# Changes to a minibinder against a MaoC-like domain-containing protein

The target was a MaoC-like domain-containing protein from Actinomycetes.

Target sequence: MRLEAPTITRETLAAFAAASGDGNPVHLDPEAARAAGQPDVFAHGMLSMAWLGRLVTSAFPQARLAGLTVRFTAVTPLGAEPVFTLERVDETSVCLRGELADGTVTVVGRATLHV

Starting minibinder sequence: MKKKVVDAVQDGEGNAKIYIDEAKKKESPAELSKVEKEEDEKGKIRARVIVPEPYSKDMIIAFLAGNNADPEKIKELLEQ

Predicted complex (target, then binder):
Amino acid sequence: MRLEAPTITRETLAAFAAASGDGNPVHLDPEAARAAGQPDVFAHGMLSMAWLGRLVTSAFPQARLAGLTVRFTAVTPLGAEPVFTLERVDETSVCLRGELADGTVTVVGRATLHV
Amino acid sequence: MKKKVVDAVQDGEGNAKIYIDEAKKKESPAELSKVEKEEDEKGKIRARVIVPEPYSKDMIIAFLAGNNADPEKIKELLEQ
Repeated sequence: MRLEAPTITRETLAAFAAASGDGNPVHLDPEAARAAGQPDVFAHGMLSMAWLGRLVTSAFPQARLAGLTVRFTAVTPLGAEPVFTLERVDETSVCLRGELADGTVTVVGRATLHV
Repeated sequence: MKKKVVDAVQDGEGNAKIYIDEAKKKESPAELSKVEKEEDEKGKIRARVIVPEPYSKDMIIAFLAGNNADPEKIKELLEQ
């Protein structure tokens, strides 16, 4: 199962910062992002968590979702068009992955499901 | 009316975990969707929120992402 997220824009990041209450300047201010070692602002990790959550519940009833564990493995940069994928492991678990167009893996994870 | 308890942990090392289970009858629903967050001396964040059914996992993610999150705005953003 696959979910293509919208392009990450400065407007996207400003909206998520306001909505989530996570206003860390690395996501909003290019100088702050550069001080943190990135060429420009980049997406919140929790934005990818939100897309992964939507991917899981597109494949399973929300009431079955028991847990979601992820590791962020690379930043999702400005202008990215991230793609999230889900693969079933067994009756109660799925593997999750987020990727950029160039093959960079930005997040890996697992969701657990109630029986 | 069923409720879910969401427990979340962020360790500051790029790991995040969310656990969702049934709320027990003794757990107070006086202010549903209120997020309780704690940060320990090592920067590890724990959060807990009680949400009513039906709920959106977008609401849960919003409540755990930052302080004073607005789940309706998160939903609108993700529906673009």

All structures and outcomes described here were predicted computationally, and none was tested by experiment.

## Step 1: S56L and L77F

Together, S56L and L77F left predicted affinity about where it was, so the starting design remained the reference, the best design so far. In the binder's second helix, Leu77 had rested against target Ala15 and Phe16, and the larger Phe77 also reached Thr12 and Leu47. In a binder loop, Leu56 leaned on target Gln62, which Ser56 had only grazed, but neighbouring Tyr55 lost its hold on that residue. Gains and losses may have cancelled.

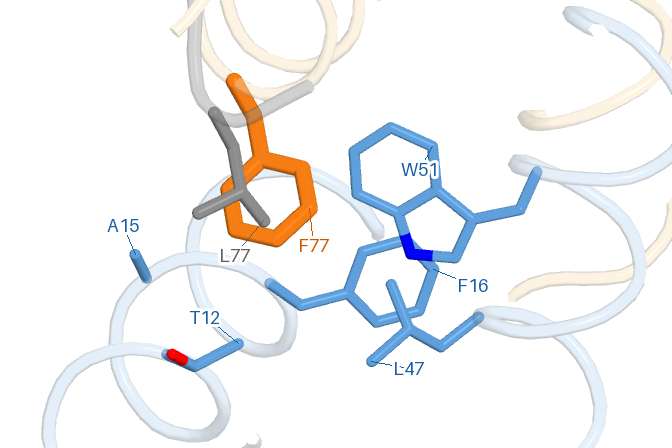
L77F, with the old side chain in gray, the new one in orange, and target Thr12, Ala15, Phe16, Leu47 and Trp51 in blue. The close-ups each come from a single predicted structure, whose polar contacts are dashed; a bond that most other predictions lack is treated as absent in the text.

## Step 2: A65V and A69T

The variant carrying A65V and A69T came out behind in the prediction and was set aside. Ala65, in the binder's first helix, had touched target Met46, and Ala69, in the following loop, had touched target Ser20. The variant could not be placed on the target with confidence. Bulkier, beta-branched side chains may have crowded a close approach, though either change could have been responsible.

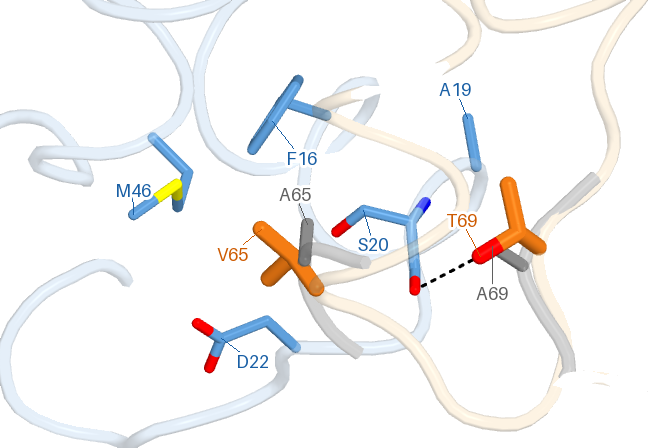
A65V and A69T beside target Phe16, Ala19, Ser20, Asp22 and Met46.

## Step 3: P54E

P54E made no clear difference to predicted affinity, and the reference stood. Binder Pro54, in the loop before the first helix, had no consistent contact with the target. Glu54 formed a backbone hydrogen bond to target Gln62, but binder Tyr55, Lys57 and Ile61 lost their packing against target Gln62, Gly53 and Met46, respectively. It looked like an even trade.

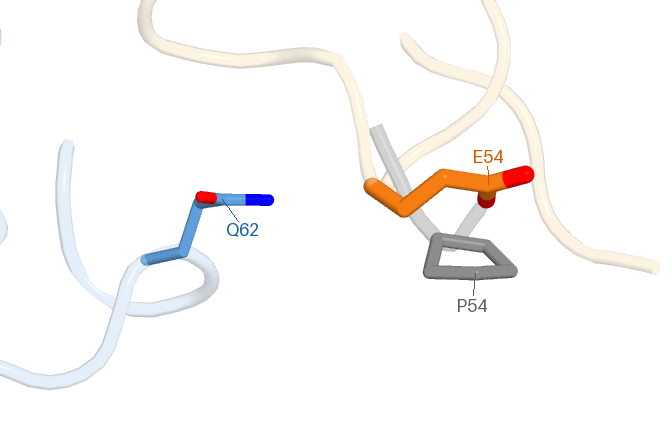
P54E next to target Gln62.

## Step 4: I20F

With I20F, the design finished roughly level in the prediction, and the change was not kept. Ile20, on the binder's second strand, had packed against target Leu65 and Ala66 and paired its backbone with Ala66. Phenylalanine preserved all of that, while losing a backbone hydrogen bond to target His114. This end of the strand seemed to accept either hydrophobic side chain.

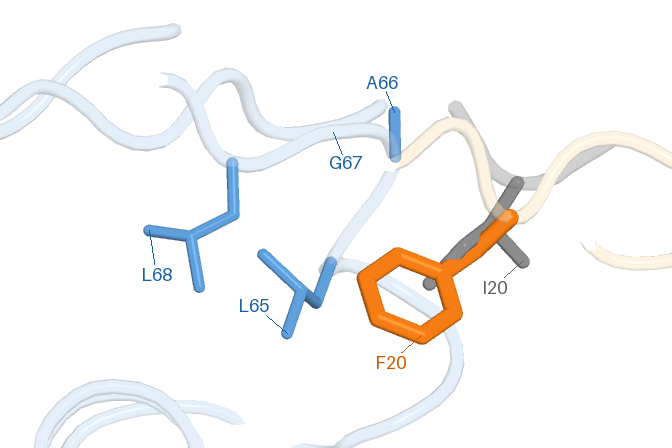
I20F alongside target Leu65, Ala66, Gly67 and Leu68.

## Step 5: K57V

Predicted affinity rose with K57V, and this variant became the reference. Lys57, in the binder's first helix, had lain against target Gly53, Arg54 and Thr57. It hydrogen-bonded to Thr57, but also held its positive charge close to that of Arg54. Valine gave up that hydrogen bond, kept the packing against Gly53 and Thr57, and added target Leu65. Nearby, binder Asp58 gained contact with target Ala50.

Relief of charge repulsion was the likeliest explanation, since a lysine beside an arginine can cost more than its hydrogen bond returns.

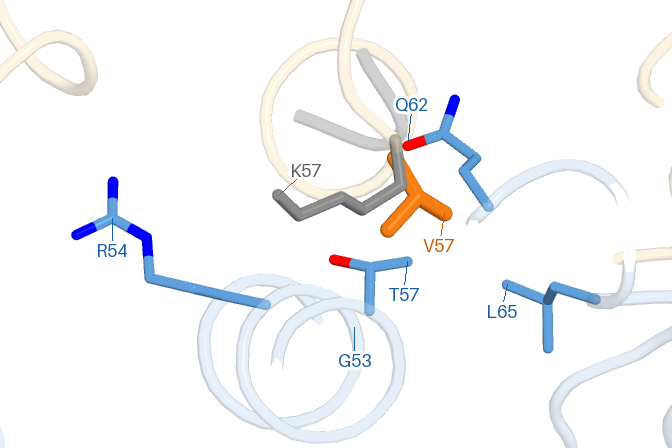
K57V among target Gly53, Arg54, Thr57, Gln62 and Leu65.

## Step 6: Y19P

Y19P sent predicted affinity sharply down and was discarded. Binder Tyr19 had only brushed target Ala66 and Gly67, but it sat between Ile18 and Ile20, whose backbones paired with the target's strand. The proline variant gave no reliable binding pose. Proline lacks an amide hydrogen and restricts the backbone, so it probably disrupted the binder strand that made this pairing.

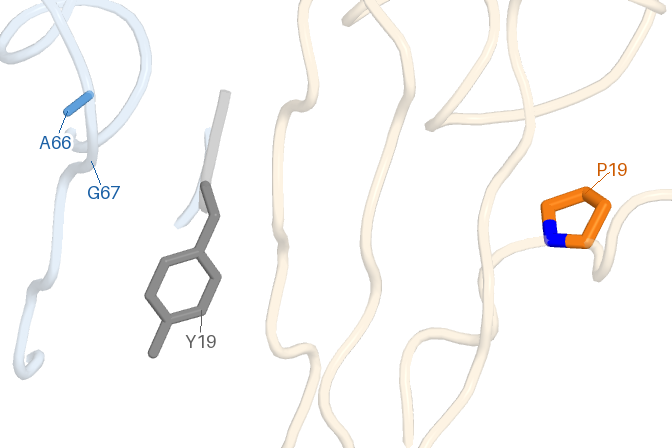
Y19P, laid onto the earlier design's pose, with target Ala66 and Gly67.

## Step 7: Y19N and L77F

The combination of Y19N and L77F came out ahead in the prediction, and both changes entered the reference. Binder Asn19, like the tyrosine before it, made only glancing contact with target Ala66 and Gly67. Binder Phe77 again extended beyond target Ala15 and Phe16 to Thr12 and Leu47.

An aromatic ring covering more of this largely nonpolar patch was an appealing explanation. However, L77F had brought no net gain alongside S56L, and Y19N was not tried alone, so the credit belonged to the pair.

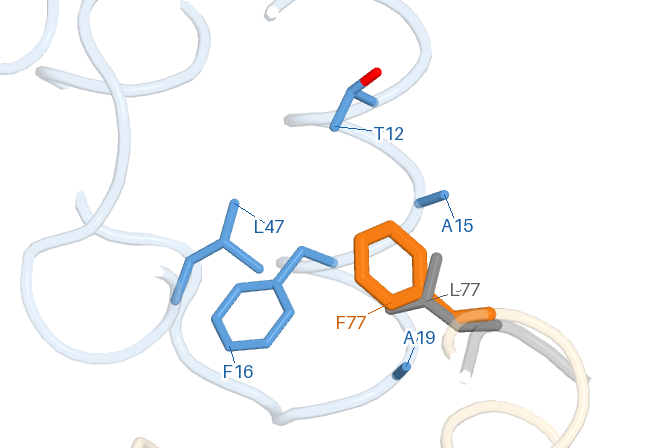
L77F against target Thr12, Ala15, Phe16, Ala19 and Leu47.

## Step 8: P54E

Tried on the updated reference, P54E raised predicted affinity and was carried forward. Neither proline nor glutamate at binder position 54 touched the target consistently, but binder Val57 gained packing against target Gln62. Replacing the rigid proline may have let the start of the helix settle differently. The same change had been neutral in step 3, so its value apparently depended on the rest of the sequence.

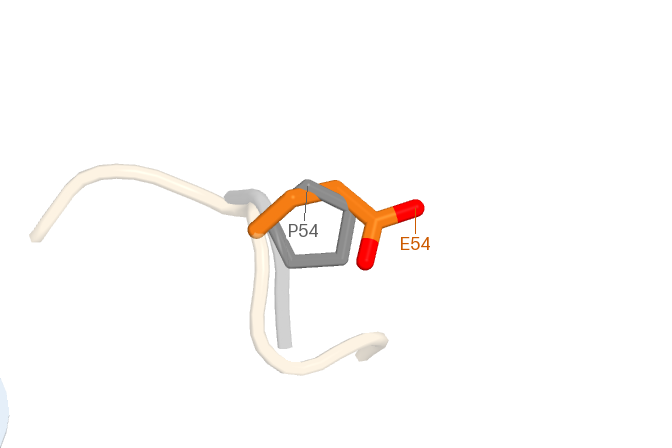
P54E, with no target residue near enough to be drawn.

## Step 9: I18L and F77L

Predicted affinity fell steeply when I18L and F77L were made together, and neither was kept. On the binder's second strand, Ile18 had packed against target Met49 and Leu68. Leucine retained Met49 and the backbone hydrogen bond with Leu68, but lost the packing on Leu68. Binder Leu77, meanwhile, no longer reached target Thr12 or Leu47. Thinning the hydrophobic contact in separate patches at once plausibly caused the drop, although each change's share remained unknown.

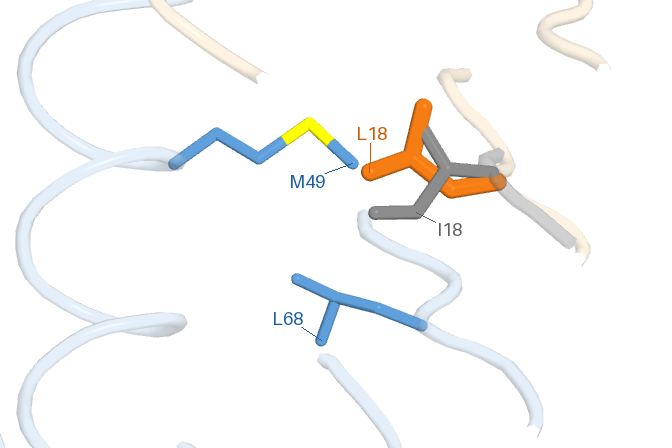
I18L with target Met49 and Leu68.

## Step 10: D70L

D70L was about neutral in the prediction, leaving the reference as it was. Binder Asp70, in the loop between the helices, had made a backbone-to-backbone hydrogen bond with target Ala19, and leucine did the same. A contact made through the main chain would explain why even exchanging a charge for a hydrocarbon mattered so little.

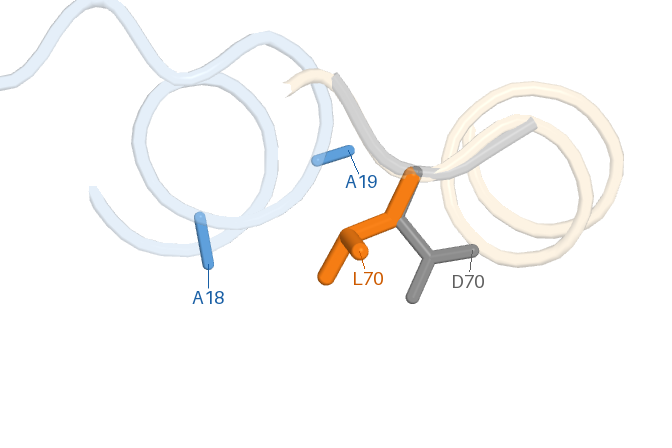
D70L near target Ala18 and Ala19.

## Step 11: I61W

The I61W variant came out far behind in the prediction and was dropped. Ile61, in the binder's first helix, had sat against target Met49 and Ala50. Tryptophan touched these and also Leu52, Gly53, Leu65 and Leu68. At the same time, binder Ala16, Lys17 and Ile18 lost their packing against target Met49, Thr69 and Leu68, respectively. The indole probably acted as a wedge, gaining contacts for itself while loosening the fit of the neighbouring strand.

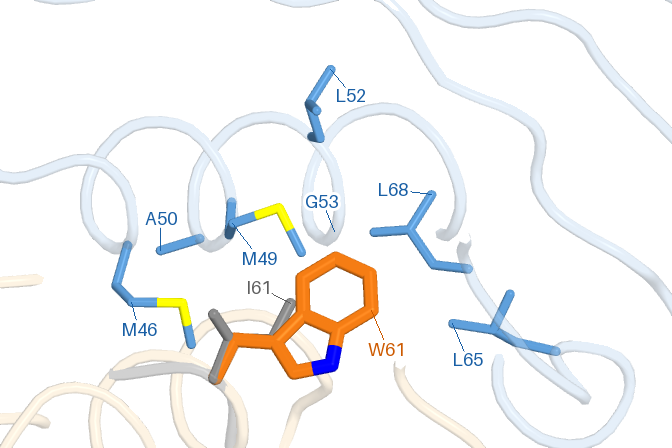
I61W amid target Met46, Met49, Ala50, Leu52, Gly53, Leu65 and Leu68.

## Step 12: N67K and A69P

Predicted affinity held roughly steady with N67K and A69P, and the pair was not adopted. Both lay in the loop between the binder's helices. Lys67 kept the asparagine's backbone hydrogen bond with target Gly21, and Pro69 rested on target Ser20 as alanine had. The backbone here presumably already had a shape that proline could accommodate, unlike the strand at binder position 19.

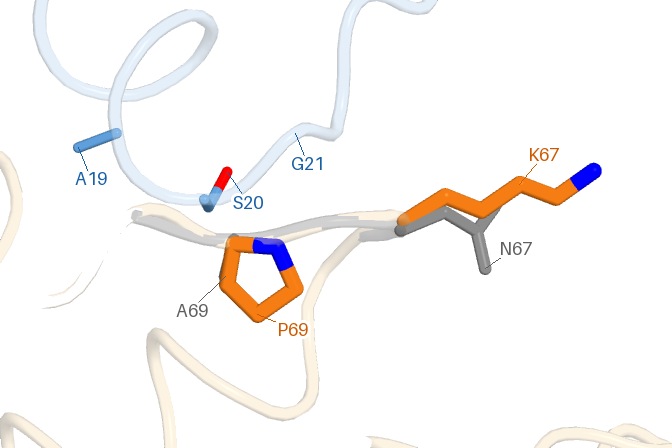
N67K and A69P beside target Ala19, Ser20 and Gly21.

## Step 13: V57S

V57S ended about even with the reference in the prediction, so valine stayed. Binder Ser57 kept contact with target Gly53 and Thr57 and hydrogen-bonded to the latter, but lost valine's contacts with Gln62 and Leu65. That a small polar residue served about as well suggested that the gain in step 5 had come more from removing lysine than from adding hydrophobic surface.

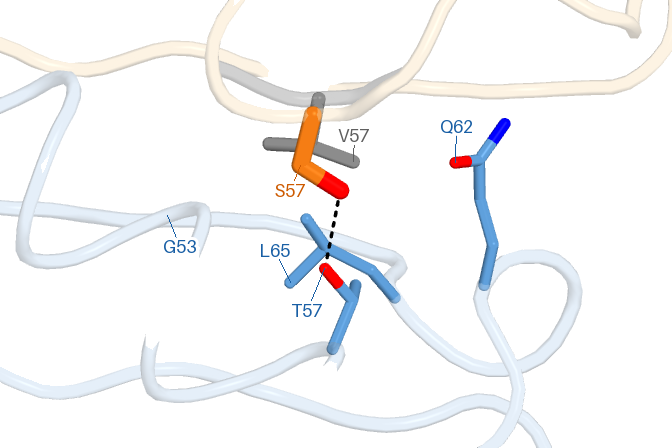
V57S with target Gly53, Thr57, Gln62 and Leu65.

## Step 14: F63M

F63M moved the design ahead in the prediction and became part of the reference. At this position in the binder's first helix, phenylalanine and methionine both merely skimmed target Ser20. The contacts did not explain the gain.

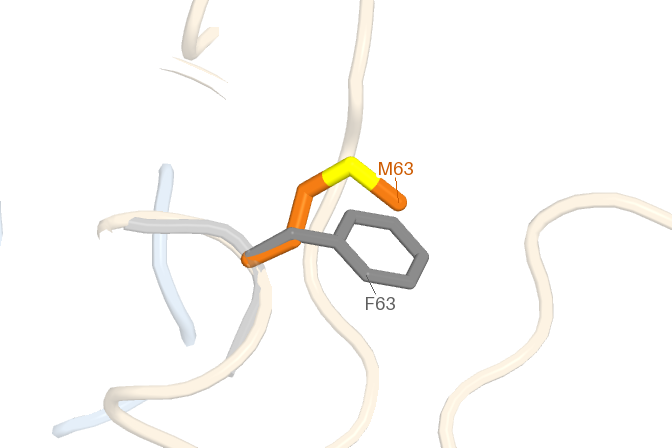
F63M, with no target residue close enough to show.

## Step 15: A69Q and Q80W

With A69Q and Q80W, predicted affinity fell, and the reference was retained. At the binder's C terminus, where Gln80 had made no lasting contact, tryptophan lay against target Ala5, Pro6, Trp51 and Arg54. Binder Gln69, however, lost alanine's contact with target Ser20. In the same loop, Asn67 switched its backbone hydrogen bond from target Gly21 to Ser20, and Asp70 lost its bond to target Ala19. The disturbed loop may have outweighed the new packing, though the changes were not tested separately.

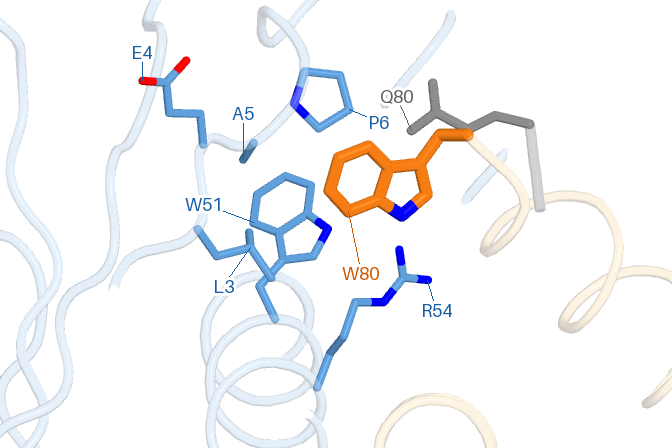
Q80W with target Leu3, Glu4, Ala5, Pro6, Trp51 and Arg54.

## Step 16: D70S

The prediction hardly moved with D70S, which was not carried forward. Serine preserved the binder's backbone hydrogen bond with target Ala19. Acidic, hydrophobic and small polar residues had now behaved alike here, supporting the idea that the main chain did the work.

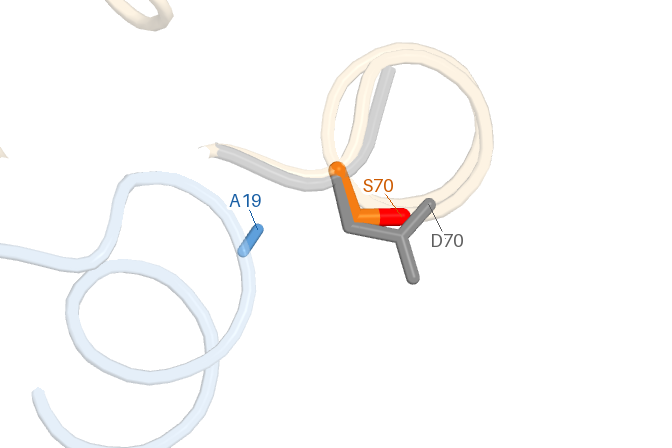
D70S next to target Ala19.

## Step 17: E53S

E53S left predicted affinity essentially unchanged, and the reference stayed in place. Binder Glu53, in the loop before the first helix, had been in marginal contact with target Gln62. Serine made a backbone hydrogen bond to it, with no evident benefit.

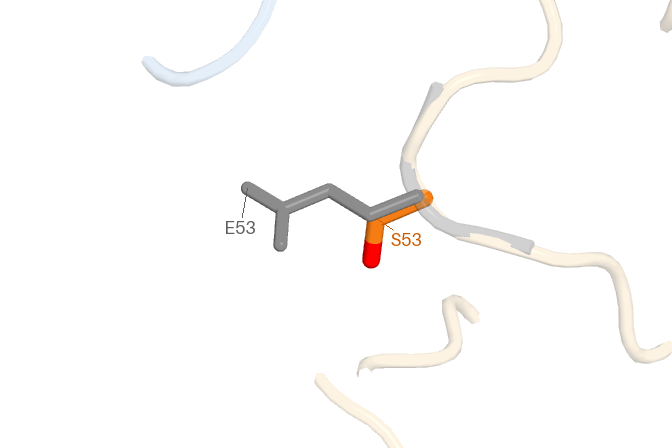
E53S, with no target residue within drawing range.

## The final design

The best design was the reference from step 14, carrying Y19N, P54E, K57V, F63M and L77F. It came out far ahead of the start in the prediction, and its interface was modelled with confidence.

Final sequence: MKKKVVDAVQDGEGNAKINIDEAKKKESPAELSKVEKEEDEKGKIRARVIVPEEYSVDMIIAMLAGNNADPEKIKEFLEQ

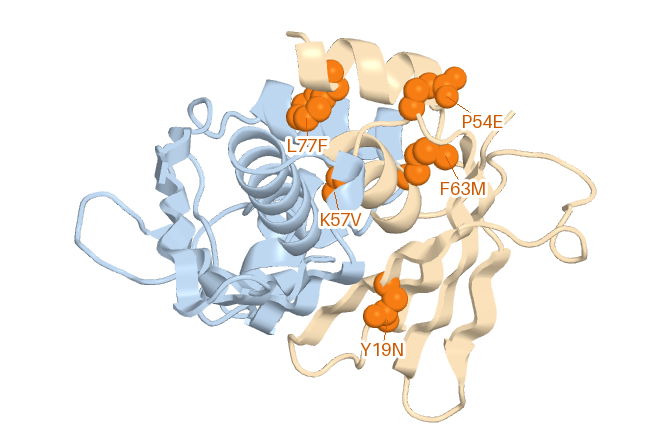
The whole final complex, with the target in pale blue, the binder in pale orange and the side chains that differ from the start as orange spheres.

## What the target wanted from a binder

The predictions favored an intact binder strand running along the target's own, with the backbones of binder Gly14, Ala16, Ile18 and Ile20 bonded to target Phe72, Val70, Leu68 and Ala66. In the best design, Ile18 also packed between target Met49 and Leu68, while binder position 20 had tolerated either isoleucine or phenylalanine.

In the binder's first helix, they favored a small, uncharged residue at 57, and isoleucine over tryptophan at 61, facing target Met49 and Ala50. Binder Asp58, never varied, formed a salt bridge with target Arg54. In the second helix, Phe77 covered target Thr12, Ala15, Phe16 and Leu47, although a gain appeared only together with Asn19. Binder Glu54 and Met63 also helped, despite little direct contact.

The loop between the helices held target Ala19 to Gly21 mainly through its backbone. It accepted varied side chains at binder position 70, and lysine at 67 together with proline at 69.

The predictions disfavored a positive charge at binder position 57, proline in the pairing strand and a bulky ring at 61. Paired changes also argued for caution with valine at 65, threonine or glutamine at 69, and leucine at both 18 and 77. Extra contact did not pay when it came at the expense of the strand's packing or the loop's hydrogen bonds.